A minibinder against a DUF3168 domain-containing protein

The starting design is an 87-residue minibinder that lays its second strand alongside a strand of its target, a DUF3168 domain-containing protein from Alphaproteobacteria. All structures and binding outcomes here come from computation, and none has been measured.

Target sequence: MTASNALQKLVYERLIADAGVAAVVGQRVFDNVPAGAVFPYITFGPSDVFSTDAACIVGRTETLQLDCWSRLAGKLQEVKTIADAVKTALHGFDGVMTENALVAMRVISIRYFRDPDNITAHGVVTVEAMVEEA

Starting design: MKVVFYDENGEEIAVFEDEGDDEVVVILEPVDEDEGEPGRVRVKMYLKDENGEERPLLEPFEMPFSPYKDYEALYELARRLLRRLRR

Structure prediction before any mutation:
């Protein structure tokens, strides 16, 4: 299992297990959105990988995007609540990966805005994780 | 820095938040479509201080506006202006 796949799995498992996240989206955390998906929900967006050099550690920094989706007549309150729950669940999370060591995880940015259709609200949570490669 | 975007009615339409304590307010007012191209806005940008008082960061200007790219562009403009102030 690659470090990137292990990180996404870790984040997925954290989000579906977190009571705060479950209270707002239930178990609706998707890599690929099913047809007829019920709002609100969270999806995985693009990820990037960068090498991180430390004196004694070979590792990399990954950026993972989580998209939060709400459809309440373009109101931002629900998507803000989802994004805050995601941040609470992930910022500083110290989870266990099967083949790699998670060094640090932090939420580095939150964006939310009304989509151009004026009925969908979109939140973007950017997570940075430092991972030691085995 | 946090940037809060408002429409001409004072409604919050976007929020971009990274690390830092600075807060910037951006007001996006539609330009009259009868006299110009659709999708243009007038941009007003203010720095909010610790007491909640707002001071202009730049002269108001007009631009075409697309939510998927121009929120980020305006965020970056505000960040550059604040970096110059913090030197």
């Amino acid at each position: 299992m690659t470090a990137s796949n292990a990180l996404q799995k870790l984040v997925y498992e954290r989000l579906i297990a977190d009571a705060g996240v479950a209270a707002v989206v239930g178990q609706r955390v998707f890599d690929n959105v099913p047809a007829g998906a019920v709002f609100p929900y969270i999806t995985f967006g693009p990820s990037d990988v960068f090498s991180t050099d430390a004196a004694c550690i070979v590792g990399r920094t990954e950026t993972l995007q989580l998209d939060c989706w709400s459809r309440l007549a373009g109101k931002l309150q629900e998507v803000k609540t989802i994004a805050d729950a995601v941040k609470t669940a992930l910022h500083g999370f110290d989870g266990v990966m099967t083949e790699n060591a998670l060094v640090a995880m932090r939420v580095i940015s939150i964006r939310y805005f009304r989509d151009p259709d004026n009925i969908t609200a979109h939140g973007v949570v950017t997570v940075e994780a430092m991972v030691e490669e085995a | 820095m946090k940037v809060v975007f408002y429409d001409e009615n004072g409604e919050e339409i976007a929020v971009f938040e990274d690390e830092g304590d600075d807060e910037v307010v951006v007001i996006l007012e539609p330009v009259d479509e009868d006299e110009g191209e659709p999708g243009r806005v007038r941009v007003k940008m203010y720095l909010k201080d610790e007491n909640g008082e707002e001071r202009p960061l730049l002269e108001p200007f007009e631009m075409p506006f697309s939510p998927y790219k121009d929120y980020e562009a305006l965020y970056e403009l505000a960040r550059r202006l604040l970096r110059r102030l913090r030197r």

Binder residues I13, V15 and E17 form backbone hydrogen bonds with target R114, Y112 and I110. The binder's A14 and Y71 rest on target F113, its F16 lies against target R111, and its D18 and E72 form salt bridges with that arginine. Mutations are always in the binder, and each mutant is compared with the parent sequence, the best design up to that point.

The first mutant combines D to V at position 18, D to N at 34 and P to K at 64, and comes out behind in the prediction. No reliable pose emerges. Only D18 had steady target contacts, so losing its salt bridge to target R111 may contribute.

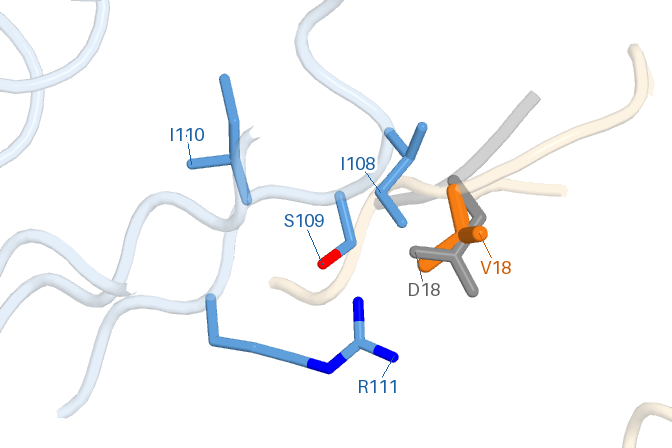
D to V at 18 on the parent pose near target S109 and R111, with the old side chain gray, the new one orange and target residues blue. Each close-up shows one of several predicted models, with close polar atoms joined by dashes; only those that persist from model to model count as bonds in the text.

Changing F to K at position 16, E to R at 17, D to Y at 18 and E to M at 19 is predicted to impair binding. The placement is again uncertain. Three acids vanish, two of them partners of target R111 and R106, and the added positive charges plausibly repel those arginines.

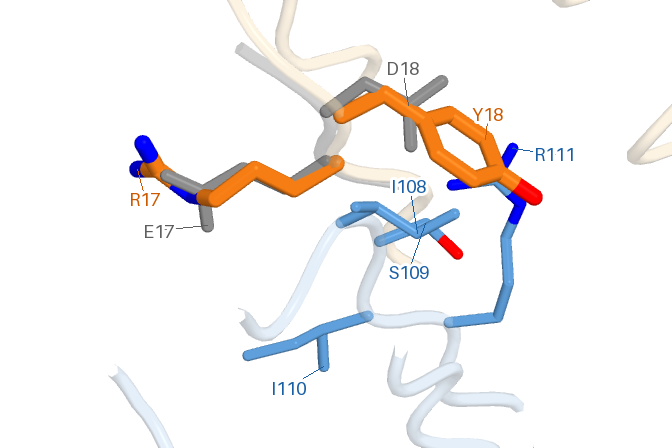
D to Y at 18 and E to R at 17, overlaid on the parent pose beside target I108 to R111.

With I to E at position 13, V to W at 15 and F to W at 16, the mutant falls behind in the prediction. It has no dependable pose. Two bulky tryptophans might crowd the strand pairing near target R111 and Y112.

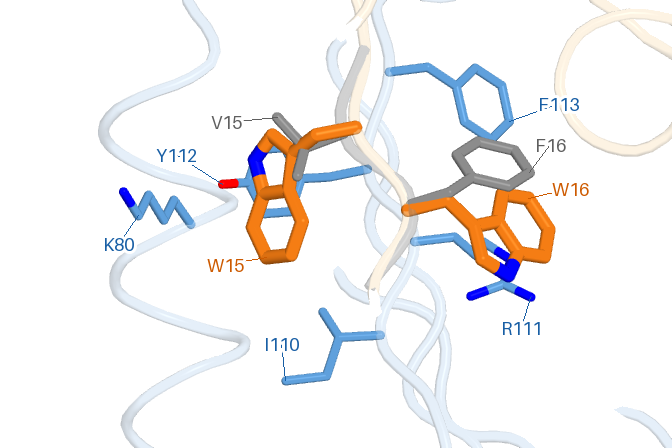
V to W at 15 and F to W at 16 on the parent pose, with target K80, R111 and Y112.

V to E at position 15 together with Y to F at 75 is predicted to improve binding. E15 keeps valine's backbone bond and packing with target Y112 and adds a salt bridge to target K80, the likeliest benefit. On the helix, F75 has no steady contact where tyrosine grazed target R111. Binder E12 gains packing on target L76, while D18 loses its salt bridge. Both mutations carry forward.

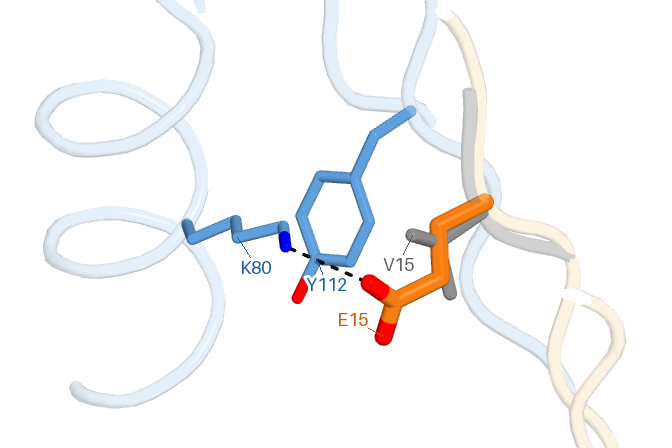
V to E at 15, with target K80 and Y112.

Next come E to H at position 15, F to Y at 16 and E to Q at 19, which come out behind in the prediction. H15 hydrogen-bonds to target Y112, Y16 reaches target F113, and Q19 trades its salt bridge for a hydrogen bond to the backbone of target I108. But both binder salt bridges to target K80, from positions 12 and 15, disappear, which probably outweighs these gains.

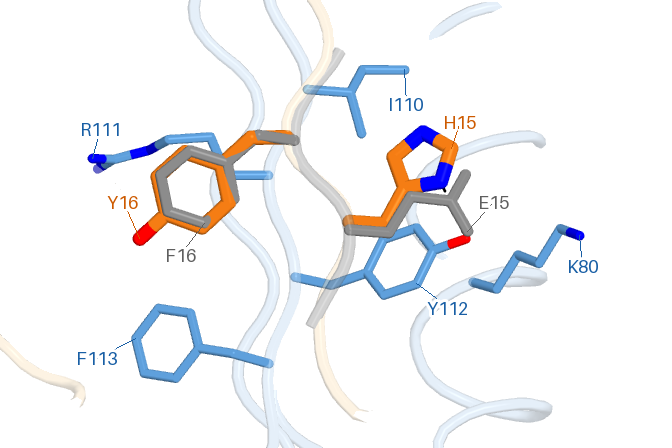
E to H at 15 and F to Y at 16, with target K80, R111, Y112 and F113.

A mutant with M to P at position 45, K to R at 69 and Y to E at 71 comes out ahead in the prediction. Y71 had no steady contact in the parent sequence, whereas E71 pairs with target R111, packs against F113 and hydrogen-bonds to H122, despite the nearby negative charge of target D115. That makes it the probable contributor, since P45 has no steady contact and R69 only brushes the target. Binder D7 also gains a salt bridge to target R114. All three mutations are kept.

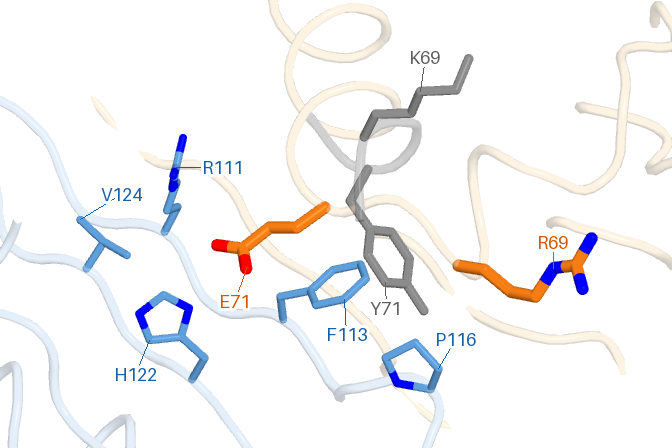
Y to E at 71 and K to R at 69, with the old binder overlaid on the new pose near target R111, F113, P116 and H122.

E to L at position 12, E to N at 17 and E to R at 71 are predicted to impair binding severely. No convincing pose remains. L12 cannot pair with target K80, and R71 would put a positive charge beside target R111.

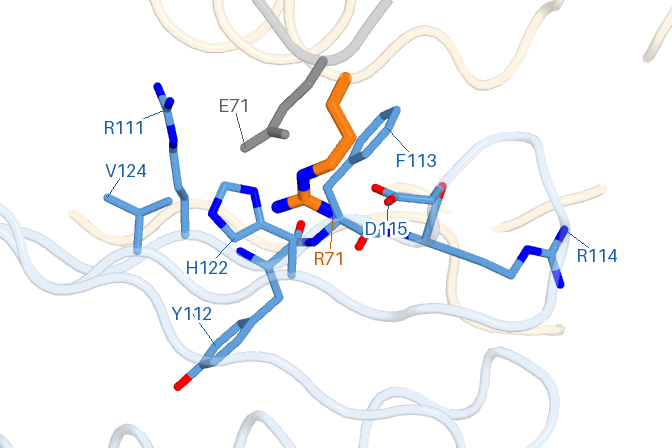
E to R at 71 on the parent pose, near target R111, F113 and D115.

Combining E to L at position 33, E to Y at 71, E to W at 72 and F to K at 75 puts the mutant far behind in the prediction. Its position on the target is unresolved. The helix gives up both acids that held target R111, and a lysine replaces the ring that by now packs on target R111 and F113.

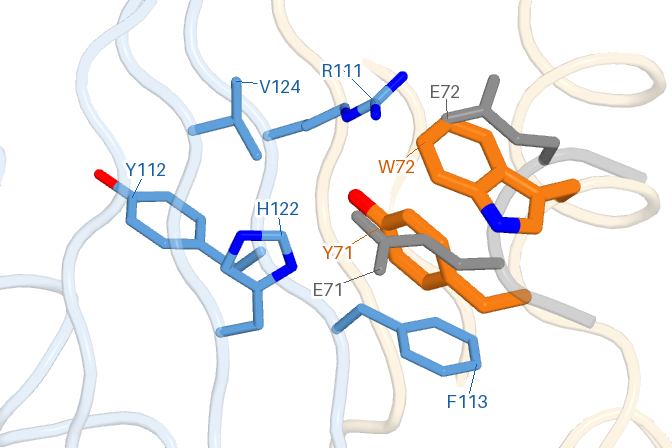
E to W at 72 and E to Y at 71 on the parent pose, with target R111, F113 and H122.

On their own, E to Y at position 71 and E to W at 72 are also predicted to impair binding greatly. The pose is just as uncertain, so this pair suffices without the other two mutations. Lost charge pairing with target R111 and added bulk could both matter.

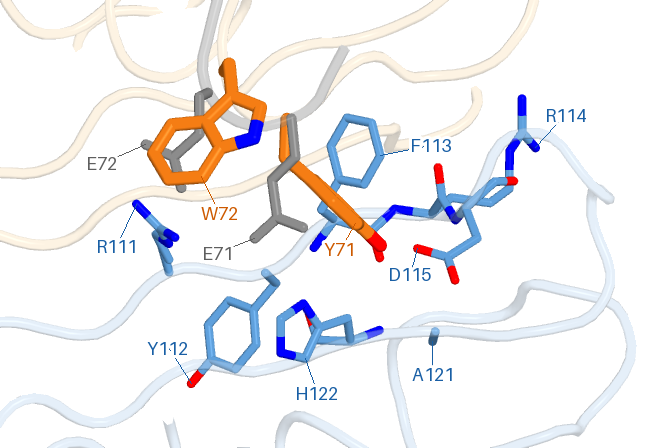
E to W at 72 and E to Y at 71, overlaid on the parent pose near target R111 to D115.

Restoring three starting residues, E to V at position 15, R to K at 69 and E to Y at 71, comes out far behind in the prediction. The mutant cannot be placed reliably. It removes one acid facing target K80 and another facing target R111, supporting the value of those pairings.

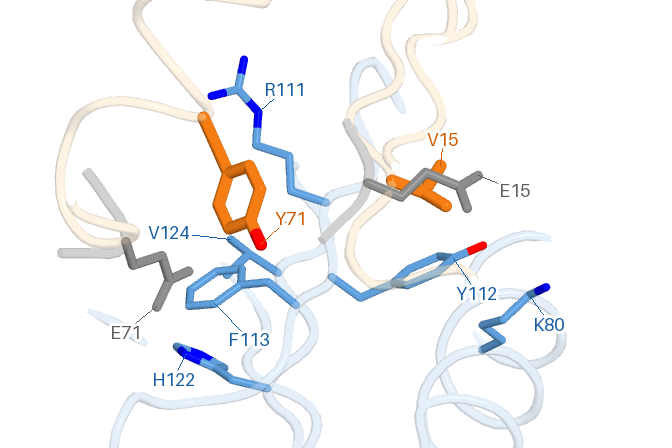
E to V at 15 and E to Y at 71, with target K80, R111 and F113.

F to Y at position 16, D to T at 18, E to L at 54 and R to Q at 87 are together predicted to improve binding. Y16 rests on target S109 as phenylalanine did, and positions 54 and 87 lack steady contacts. Where D18 only skimmed the target, T18 hydrogen-bonds to the backbone of target I108, perhaps securing the strand's end. All four join the parent sequence.

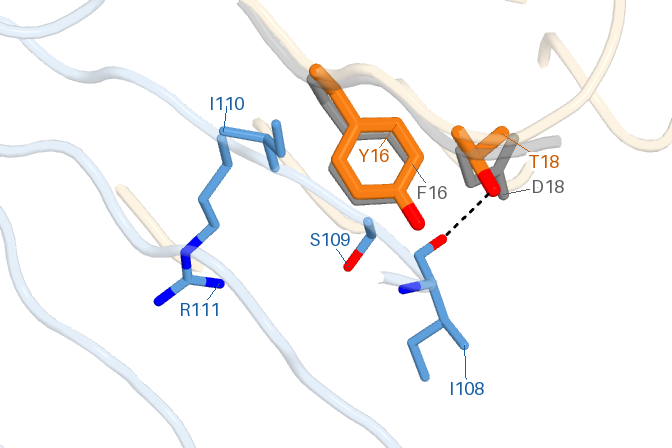
F to Y at 16 and D to T at 18, with target I108 to R111.

The mutant carrying E to D at position 11, D to N at 34 and L to I at 82 comes out ahead in the prediction. The contacts do not explain why. The shorter D11 loses a salt bridge to target R114, binder E19 loses one to target R106, and the other two positions have no steady contact. These mutations are retained.

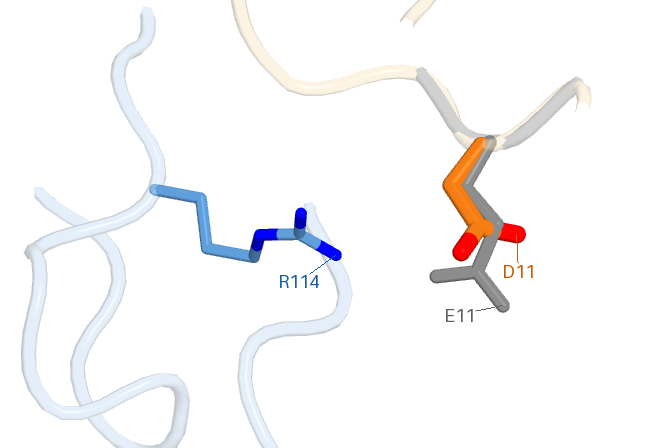
E to D at 11, with target R114.

A large impairment of binding is predicted for E to V at position 62, Y to R at 68 and E to W at 72. No trustworthy pose is found. W72 again removes a salt bridge to target R111, while R68 brings positive charge to a loop that lightly touched target R114.

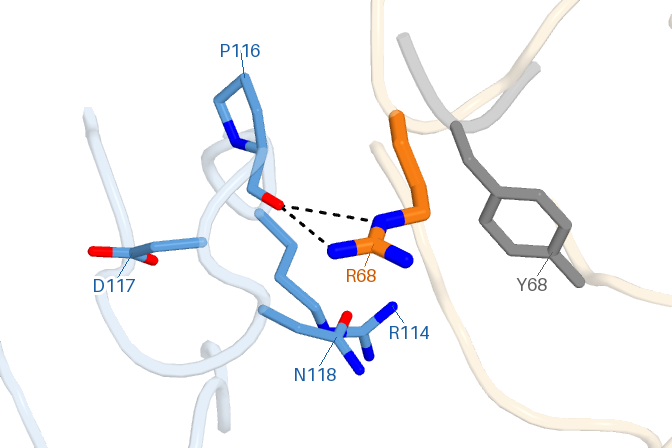
Y to R at 68, with target R114, P116, D117 and N118.

D to N at position 7 with E to K at 17 is predicted to impair binding. Neutral N7 loses the salt bridge to target R114. K17 keeps the backbone bond to target I110 and removes a like-charge approach to target D84, but no longer packs on target Y112. The losses apparently outweigh that relief.

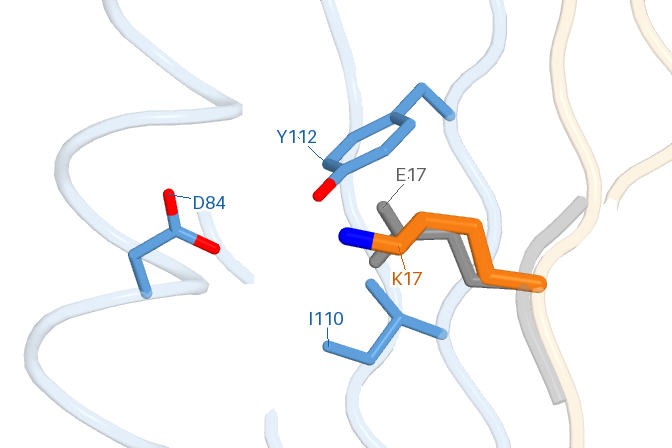
E to K at 17, with target D84, I110 and Y112.

After E to D at position 12, P to D at 67 and F to Y at 75, the mutant comes out behind in the prediction. D12 still pairs with target K80 but no longer packs on target L76. Y75 keeps contact with target R111 but loses F113, which D67 also stops brushing. Reduced nonpolar contact may be responsible, though binder D7 loses its salt bridge too.

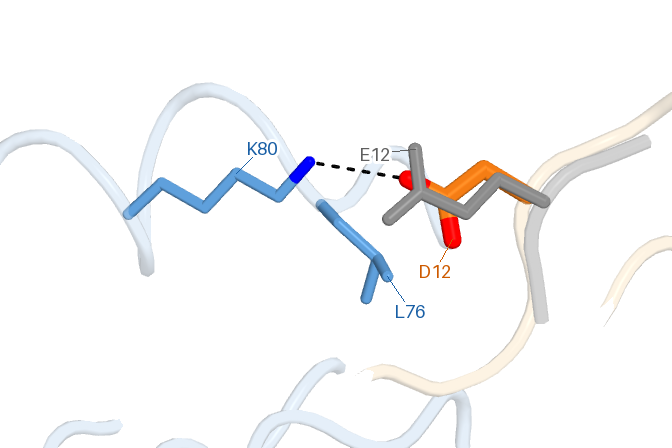
E to D at 12, with target L76 and K80.

Making E to D at position 12, E to R at 15 and E to Q at 72 is predicted to impair binding sharply. The pose is indeterminate. R15 would face target K80 with a like charge, and Q72, though similar in size to glutamate, cannot form a salt bridge with target R111.

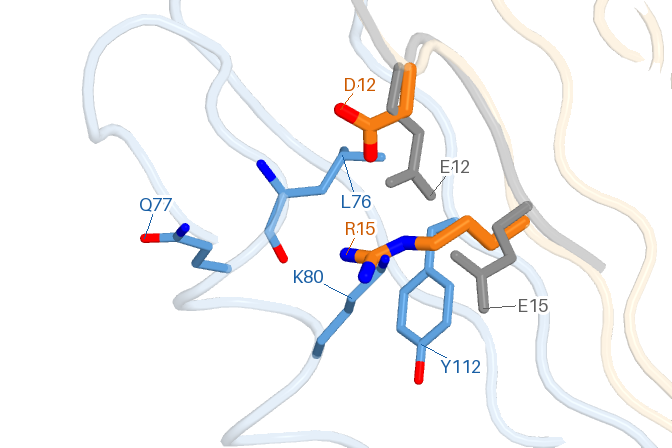
E to R at 15 and E to D at 12 on the parent pose, with target L76, K80 and Y112.

A to Y at position 14, T to S at 18 and E to V at 71 leave the mutant behind in the prediction. Y14 and V71 still touch target F113, and S18 preserves the hydrogen bond to target I108. However, the salt bridges from binder positions 71 and 7 go, as does some helix packing, and new contacts elsewhere seem not to compensate.

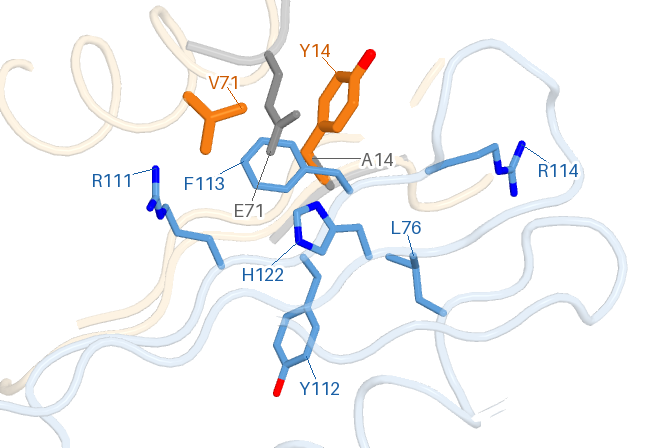
A to Y at 14 and E to V at 71, with target R111, F113 and H122.

With E to K at position 12, E to H at 15 and E to I at 71, the mutant lands far behind in the prediction. No pose is credible. Target K80 loses both acidic partners and probably faces repulsion from binder K12, while target R111 loses one partner.

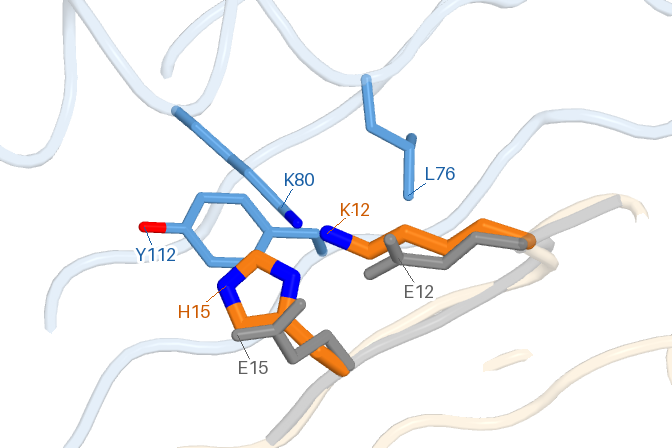
E to H at 15 and E to K at 12 on the parent pose, with target L76, K80 and Y112.

A to F at position 14 plus E to V at 17 is predicted to impair binding. F14 touches target R111 and F113, but binder F75 loses F113, suggesting that the larger side chain competes for space. V17 retains its backbone bond but, like lysine, loses packing on target Y112.

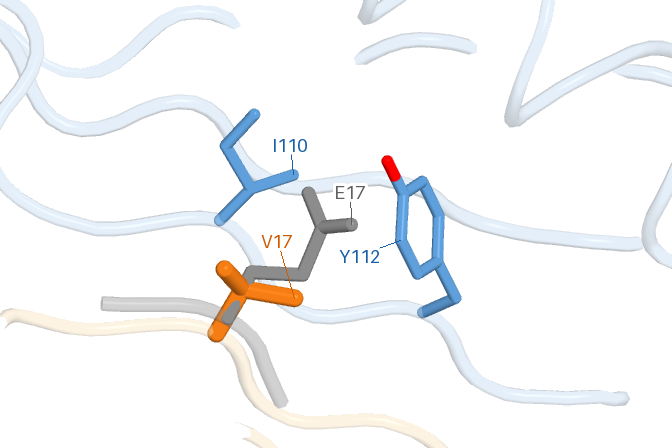
E to V at 17, with target I110 and Y112.

The best design is the parent sequence that gained D11, N34 and I82. It comes out far ahead of the starting design in the prediction, with a confidently modelled interface.

Final design: MKVVFYDENGDEIAEYETEGDDEVVVILEPVDENEGEPGRVRVKPYLKDENGELRPLLEPFEMPFSPYRDEEALFELARRLIRRLRQ

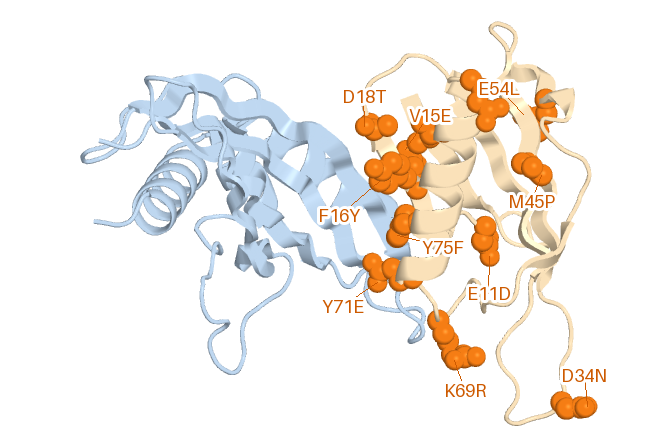
The final complex, with the target pale blue, the binder pale orange and side chains that differ from the start as orange spheres.

The predictions favor a binder strand paired through positions 13, 15 and 17 with target R114, Y112 and I110, and acids facing the target's positive charges. Binder E12 and E15 serve target K80, E71 and E72 serve target R111, and D7 serves target R114. Glutamate's length appears useful at 12 for packing on target L76, and at 17 for packing on target Y112. A small hydroxyl side chain at 18 suits the backbone of target I108, while binder A14, L74 and F75 cover target F113.

The predictions disfavor neutralizing or reversing those acids, and putting large rings at binder positions 14, 15, 71 or 72. Because mutations always came in groups, each preference for a single position remains an inference.